Student: The target is an archaeal UPF0033 domain-containing protein: MTPRADKQLNCVRMFCPMPVIKTKVELEKLQVGQILEIIADDPAAELDLPSLAKSTGHEVVAVEKTDKDIHVFIKKIK
The starting antibody Fv is: VH: QVQLQESGPGLVKPSETLSLTCTVSGFSVSNAILHWVRQAPGKGLEWLGVIYHNGTTRYNTPFTSRLTISVDTSKNQFSLKLSSVTAADTAVYYCARDVWGVFDHWGQGTLVTVSS VL: EIVLTQSPDFQSVTPKEKVTITCRASQSVDGALHWYQQKPDQSPKLLIKHATTLESGIPSRFSGSGSGTDFTLTINSLEAEDAATYYCQQSYSELLTFGQGTKLEIK

Predicted starting complex, target first:
């Protein structure tokens, strides 16, 4: 079950910390309650993006892995 | 407290394999991104490679044929093997933890001398 | 490979002065540029992460600036304990690289 995202951020071929940096910027643009989907292929993103959500007070609502990509869904809480 | 500690022989003969272990505490190797970095005496820092939490490795170009990085989850350790060493491989070897692309914690470093 | 070139290689500096060290990348590294301090016989110590963010526990006299290809580490009022070698490092590429280092010496 894939959550519905309000916005998608493509971080494919970006390496740590670039997905984190880009995600911070995009989350600042969202309204509270909106969901950002981040697509990355750097293995680090699986650890980094949930860590970012926790440190900024947002919620990871799903993490989905494919053969090549990881999709992280973060809900803006505040 | 996060800590990393390198261990292994300080002297290795040319053509042999350099083998080091990094023992970590305060976090699990299965949930971490871990690097090896070295520094030849009087020289700058040189990145060797990384092992990700999922076991994927990436090695710096000059080392792709000689370097192996591996993890032992049961001992909370990760290791470096560098084959066919020469005097050019004499250096202080550091293990380090990667958080968001930065090395926030380093081991103390261990000197390995390659001497014929 | 992204080459990081630091300037100067070496600088003799007076306490209380402002010191500037530069790092130039051969191609854009966006904000993925970090600074470390290394004292003799010690491991490197993280100072600045992501170009501008001061690491916890680092004195506020240290600051970082820049984006893209040109980066600066500033020590606003030099202390004697700041004598060390300073390295920039990029993590933008899958192949991480360090600058060649800048050695600061007091007096």
């Amino acid at each position: 079950m894939t959550p519905r995202a309000d916005k998608q951020l493509n971080c494919v071929r970006m390496f740590c910390p670039m997905p984190v940096i880009k995600t911070k910027v995009e989350l600042e643009k969202l309204q509270v309650g909106q969901i950002l989907e981040i697509i990355a292929d750097d293995p680090a993103a699986e650890l980094d993006l949930p860590s970012l959500a926790k440190s900024t007070g947002h919620e990871v609502v799903a993490v989905e892995k494919t053969d090549k990509d990881i999709h992280v869904f973060i809900k803006k809480i505040k | 407290q996060v800590q990393l500690q390198e261990s292994g022989p300080g002297l290795v003969k040319p053509s042999e394999t350099l083998s080091l272990t990094c023992t970590v505490s305060g976090f699990s190797v299965s949930n971490a991104i871990l690097h090896w970095v070295r520094q030849a005496p009087g020289k700058g820092l040189e990145w060797l490679g990384v092992i990700y939490h999922n076991g994927t490795t990436r090695y710096n170009t000059p080392f792709t044929s000689r370097l192996t990085i591996s993890v032992d989850t049961s001992k909370n350790q990760f290791s470096l093997k560098l084959s066919s060493v020469t005097a050019a491989d004499t250096a202080v070897y550091y293990c380090a933890r990667d958080v968001w692309g930065v090395f926030d914690h380093w081991g103390q470093g261990t000197l390995v001398t390659v001497s014929s | 490979e992204i080459v990081l070139t630091q300037s100067p290689d070496f600088q003799s500096v007076t306490p209380k002065e402002k010191v500037t060290i530069t790092c130039r990348a051969s191609q854009s590294v966006d904000g993925a540029l970090h600074w470390y301090q290394q004292k003799p016989d010690q491991s490197p110590k993280l100072l600045i992460k992501h170009a501008t963010t001061l690491e916890s526990g680092i004195p506020s006299r240290f600051s970082g600036s820049g984006s893209g290809t040109d980066f600066t580490l500033t020590i606003n009022s030099l202390e004697a304990e700041d004598a060390a070698t300073y390295y920039c490092q990029q993590s933008y590429s899958e192949l991480l690289t360090f600058g060649q280092g800048t050695k600061l010496e007091i007096k």
How does it sit?

Tutor: The structures and binding changes here are a model's predictions, not observations. Numbering is sequential along each chain. Heavy-chain Ile33, Tyr52 and His53 cover target Pro43, Ala44, Glu46 and Leu47, while heavy-chain Trp100 lies against target Val20, Asp48, Ser51 and Leu52. The light chain covers the target loop from Phe15 to Pro17 and neighboring Met18, and light-chain Asp30 forms a salt bridge with target Lys22. Each design is compared with the parent, the best so far.

Student: Heavy-chain His53 touches target Pro43, Glu46 and Leu47, hydrogen-bonding to Glu46. Is the His53 to Val variant going to bind worse?

Tutor: Yes, far worse in the prediction, with no reliable pose. Valine is shorter and its side chain cannot hydrogen-bond, which may be why.

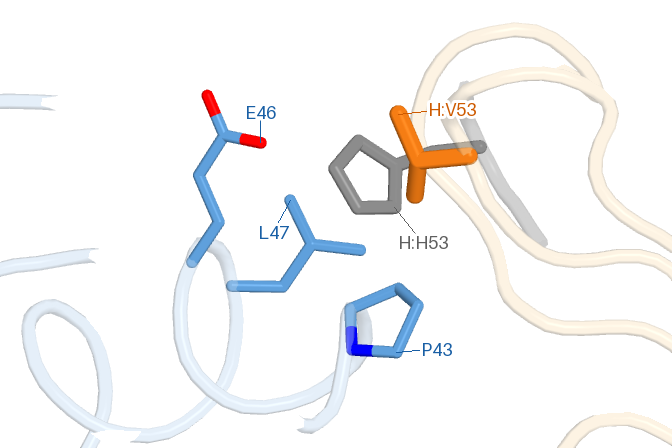
Heavy-chain His53 to Val is overlaid on the parent's pose, with the old side chain gray, the new orange, and target Pro43, Glu46 and Leu47 blue. Here and below, any dashes link polar atoms that lie close in one sampled model; the text follows the consensus of the predictions, so the two can differ.

Student: What would you expect from heavy-chain Val102 to Thr with light-chain Leu95 to Asn? Neither original residue steadily contacts the target.

Tutor: Expect stronger binding, probably, so this becomes the parent. The new residues make no steady contact either, leaving the gain unexplained.

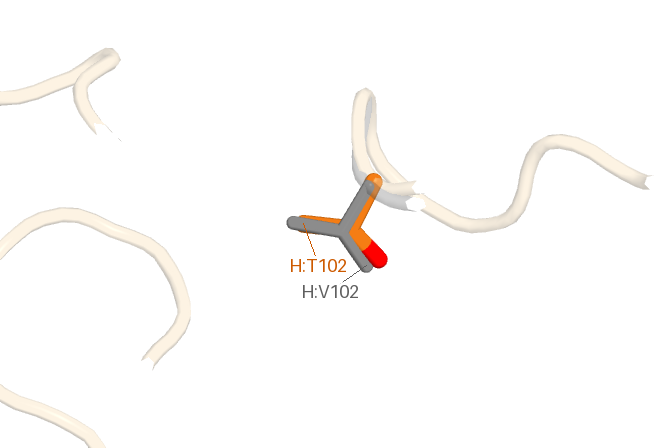
Heavy-chain Val102 to Thr is shown, with no target residue close enough to draw.

Student: Heavy-chain Ile33 touches target Ala44 and Leu47, and light-chain Asp30 touches target Met18. Would Ile33 to Ser with Asp30 to Phe be an upgrade?

Tutor: No, a large predicted downgrade, without a trustworthy pose. Serine may give up nonpolar packing, or phenylalanine may crowd its neighbors.

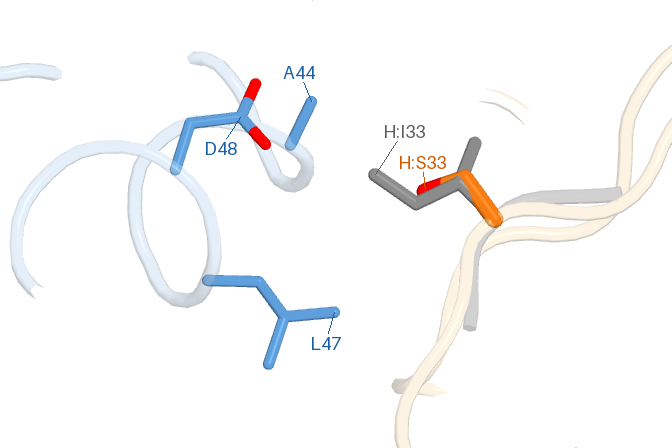
Heavy-chain Ile33 to Ser is shown with target Ala44, Leu47 and Asp48.

Student: Light-chain Gly31 only grazes target Ile21. Does Gly31 to Ile reduce affinity?

Tutor: No, it raises predicted affinity and is kept. The isoleucine rests against target Ile21, probably covering nonpolar surface that glycine leaves open. Elsewhere, heavy-chain Thr56 gains contact with target Pro43, and heavy-chain Trp100 loses a hydrogen bond to target Ser51.

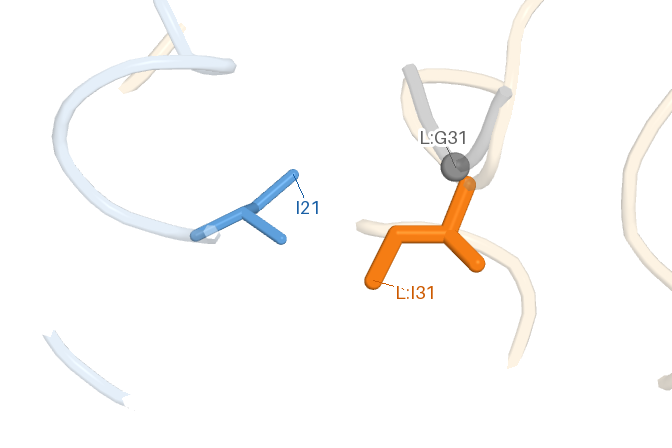
Light-chain Gly31 to Ile is shown with target Ile21.

Student: Light-chain Ser91 now only brushes target Phe15, Cys16 and Pro17. Is Ser91 to Leu going to weaken binding?

Tutor: Yes, modelled binding is worse, so serine stays. Leucine packs against target Cys16, and heavy-chain Trp100 regains its bond to target Ser51, so the contacts don't explain the loss.

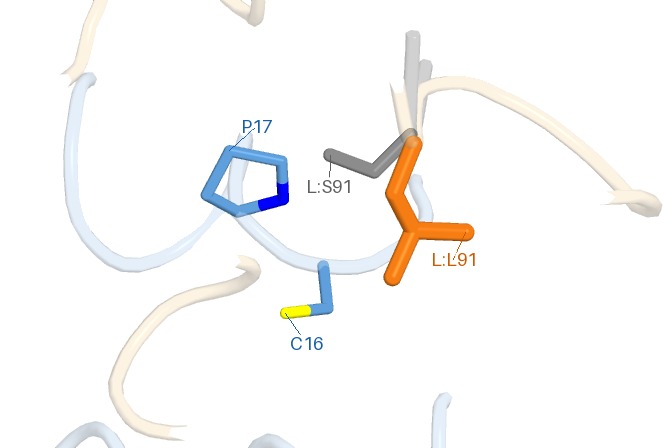
Light-chain Ser91 to Leu is shown with target Cys16 and Pro17.

Student: Heavy-chain Val99 has no steady target contact, and light-chain Ser93 grazes target Phe15. What would you expect from Val99 to Ile with Ser93 to Asp?

Tutor: Expect roughly unchanged binding, which fits the unchanged contacts at both positions. The parent stays.

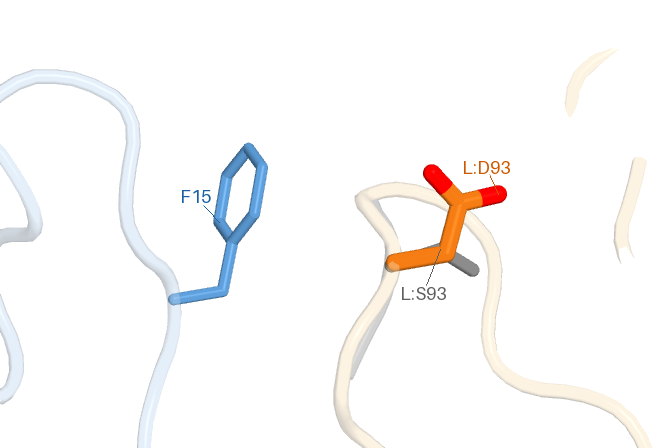
Light-chain Ser93 to Asp is shown with target Phe15.

Student: Heavy-chain His53 still bonds to target Glu46, and light-chain Glu94 lies against target Phe15. Suppose someone swaps His53 to Tyr and Glu94 to Arg. Is that an upgrade?

Tutor: No, a large computed downgrade. Yet tyrosine keeps histidine's contacts and adds a hydrogen bond to the backbone of target Pro43, while arginine still meets target Phe15. The contacts offer no explanation; the larger ring or the charge reversal could be responsible.

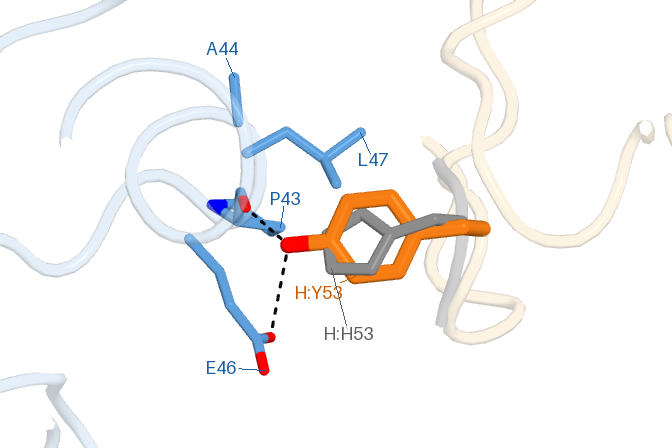
Heavy-chain His53 to Tyr is shown with target Pro43, Ala44, Glu46 and Leu47.

Student: Heavy-chain Asn31 grazes target Leu47, and heavy-chain Trp100 meets target Val20, Asp48, Ser51 and Leu52. Does Asn31 to Ala with Trp100 to Phe reduce affinity?

Tutor: Yes, predicted affinity falls, although light-chain Ser91 gains a hydrogen bond to the backbone of target Cys16. Alanine still grazes target Leu47, but phenylalanine misses target Leu52. The smaller ring is a plausible cause, though neither mutation is isolated.

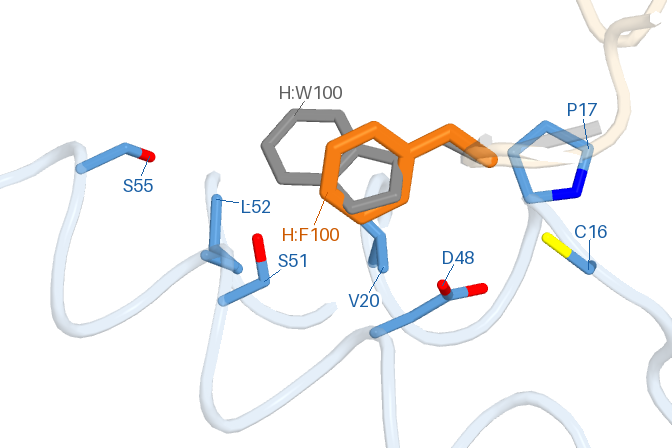
Heavy-chain Trp100 to Phe is shown with target residues including Val20, Asp48, Ser51 and Leu52.

Student: Heavy-chain Asp98 brushes target Cys16, as light-chain Ser93 does target Phe15. Is a design with Asp98 to Ile and Ser93 to Asp going to bind worse?

Tutor: No, better by prediction, and both mutations carry forward. The isoleucine makes no steady target contact, and the new aspartate still only brushes target Phe15. Heavy-chain Tyr52, Thr56 and Arg58 even lose contact with target Ala44, Pro43 and Phe15, respectively, so contacts don't account for the gain. The same light-chain mutation appears in the earlier neutral pair, which points tentatively to heavy-chain Ile98.

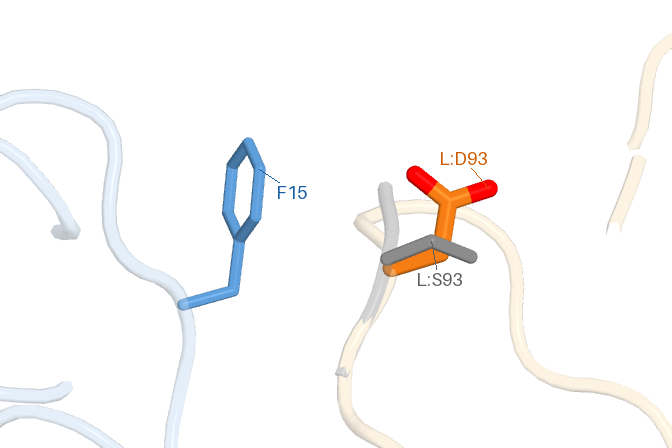
Light-chain Ser93 to Asp is shown beside target Phe15.

Student: Light-chain Tyr92 rests on target Met18. What would you expect from Tyr92 to Leu?

Tutor: Expect weaker binding, likely, so tyrosine stays. Leucine keeps the contact, but an aromatic ring may suit methionine's polarizable sulfur better.

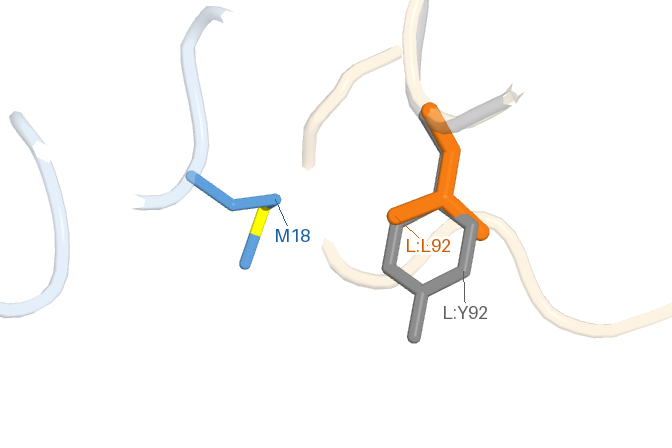
Light-chain Tyr92 to Leu is shown with target Met18.

Student: Heavy-chain Asn54 skims target Pro43, and light-chain Asp30 touches target Met18. Would Asn54 to His with Asp30 to Thr be an upgrade?

Tutor: No, a steep predicted downgrade. Histidine skims target Pro43 and Glu46, and threonine still touches target Met18. Removing negative charge near target Lys22 might matter, but this parent shows no salt bridge there, and either mutation could be responsible.

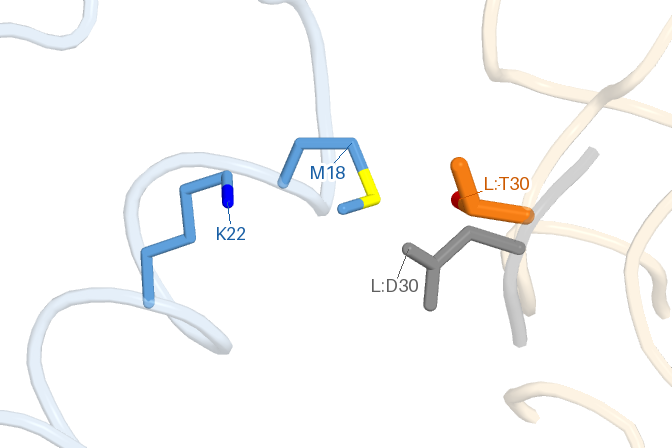
Light-chain Asp30 to Thr is shown with target Met18 and Lys22.

Student: Heavy-chain Ile33 meets target Ala44 and Leu47, and light-chain Ala32 meets target Pro17. Does Ile33 to Met with Ala32 to Val reduce affinity?

Tutor: Yes, computed affinity drops. Both positions keep their contacts, valine adds target Met18, and heavy-chain Tyr52 and Arg58 regain target Ala44 and Phe15. However, light-chain His50 loses target Pro17. Either new shape may disturb the fit.

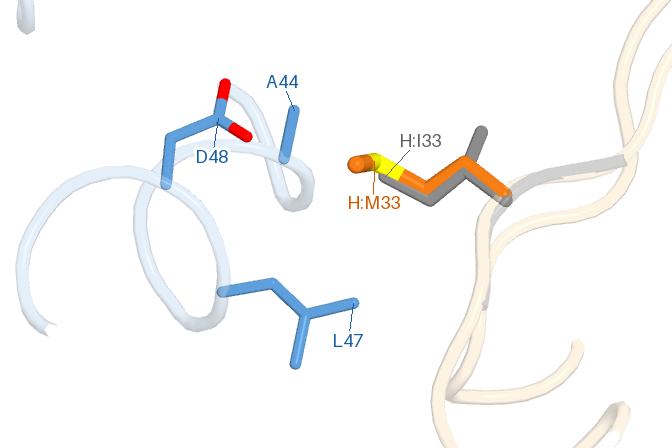
Heavy-chain Ile33 to Met is shown with target Ala44, Leu47 and Asp48.

Student: Light-chain Ile31 sits against target Ile21. Is the Ile31 to Asn variant going to bind worse?

Tutor: Yes, worse in the model. Polar asparagine hardly touches target Ile21, much like glycine, which supports the idea that nonpolar packing helps here.

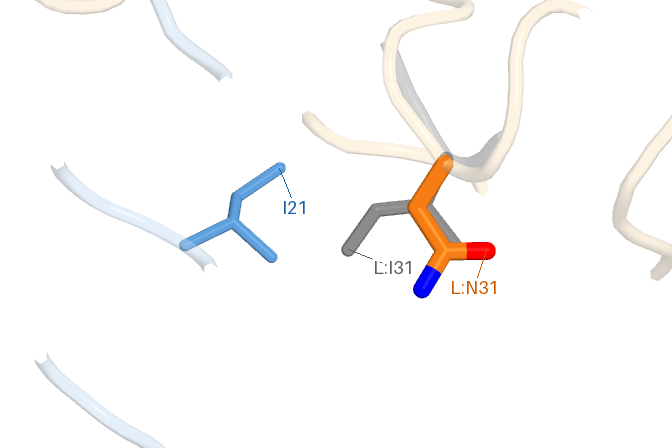
Light-chain Ile31 to Asn is shown with target Ile21.

Student: Heavy-chain Gly101 grazes target Cys16 and Pro17, and light-chain Asp93 grazes target Phe15. What would you expect from Gly101 to Met with Asp93 to Trp?

Tutor: Expect much weaker binding, with no dependable pose. Both mutations add bulk, and there may be no room for it at one position or both.

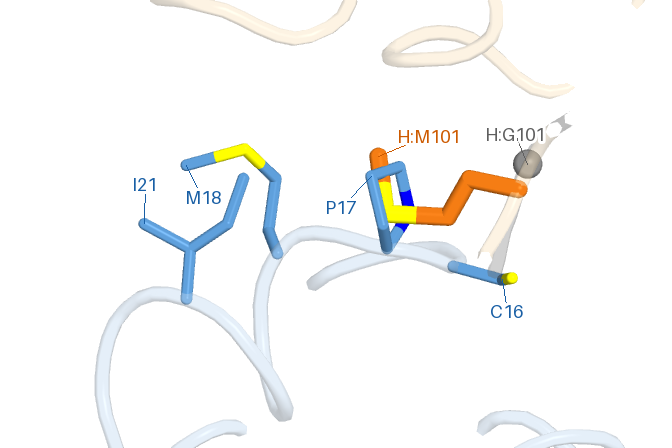
Heavy-chain Gly101 to Met is overlaid on the parent's pose, with target Cys16, Pro17, Met18 and Ile21.

Student: Heavy-chain Trp100 spans target Val20, Asp48, Ser51 and Leu52, and heavy-chain Gly101 brushes target Cys16 and Pro17. Would Trp100 to Gln with Gly101 to Phe be an upgrade?

Tutor: No, a large predicted downgrade, and the pose is uncertain. Losing tryptophan's broad face may hurt, and so may crowding the glycine's place.

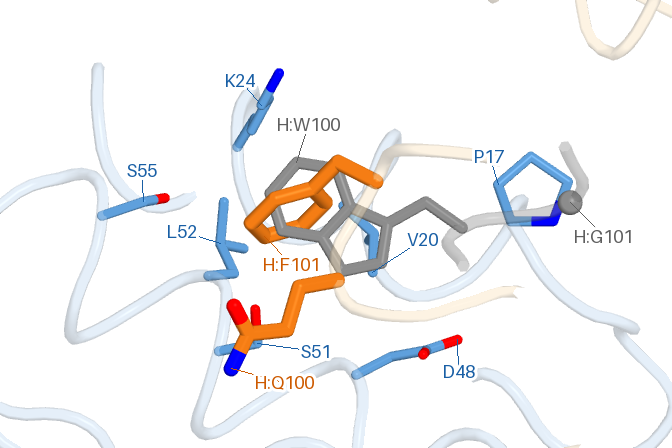
Heavy-chain Trp100 to Gln and Gly101 to Phe are overlaid on the parent's pose, with target residues including Pro17, Val20, Asp48 and Leu52.

Student: Heavy-chain Tyr52 touches target Pro43, and light-chain Ile31 touches target Ile21. Does Tyr52 to Val with Ile31 to Val reduce affinity?

Tutor: Yes, predicted affinity falls sharply. Both valines keep those contacts, and light-chain Asp30 regains its salt bridge with target Lys22, but heavy-chain His53 loses target Pro43. The smaller side chains probably pack less fully, though their effects can't be separated.

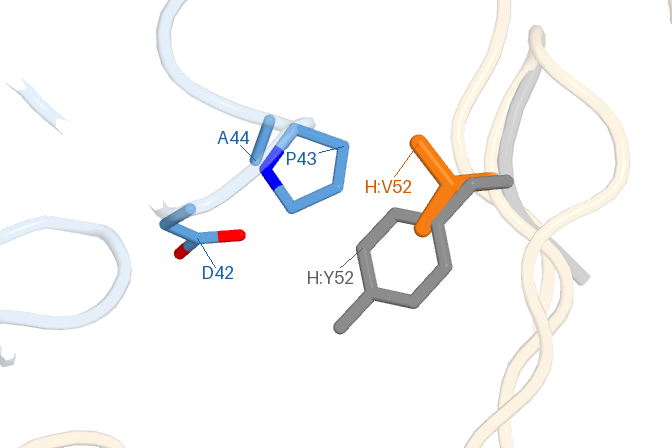
Heavy-chain Tyr52 to Val is shown with target Asp42, Pro43 and Ala44.

Student: Which design is best overall?

Tutor: The one carrying heavy-chain Asp98 to Ile and Val102 to Thr, with light-chain Gly31 to Ile, Ser93 to Asp and Leu95 to Asn: VH: QVQLQESGPGLVKPSETLSLTCTVSGFSVSNAILHWVRQAPGKGLEWLGVIYHNGTTRYNTPFTSRLTISVDTSKNQFSLKLSSVTAADTAVYYCARIVWGTFDHWGQGTLVTVSS VL: EIVLTQSPDFQSVTPKEKVTITCRASQSVDIALHWYQQKPDQSPKLLIKHATTLESGIPSRFSGSGSGTDFTLTINSLEAEDAATYYCQQSYDENLTFGQGTKLEIK
It is predicted to bind far better than the start, and its interface is modelled with confidence.

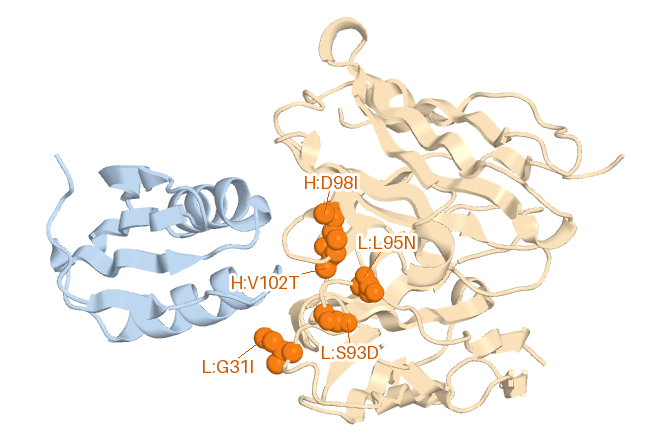
The whole final complex shows the target in pale blue, the binder in pale orange, and side chains that differ from the start as orange spheres.

Student: So what does this target want from a binder?

Tutor: On the light chain, the predictions favor nonpolar Ile31 against target Ile21 and aromatic Tyr92 against target Met18. On the heavy chain, they favor His53, which both packs against the target and hydrogen-bonds to its Glu46. Single mutations support all three.

Paired mutations suggest, less firmly, keeping broad heavy-chain Trp100 across target Val20 and Leu52, branched, nonpolar heavy-chain Ile33 on target Ala44 and Leu47, and aromatic heavy-chain Tyr52 on target Pro43. The same goes for acidic light-chain Asp30 and Glu94 beside target Met18 and Phe15.

The predictions discourage extra bulk at light-chain Ser91, and possibly at light-chain Ala32 and heavy-chain Gly101. They also caution against chasing contacts alone: an added hydrogen bond or salt bridge can accompany weaker predicted binding, while mutations that hardly touch the target can improve it.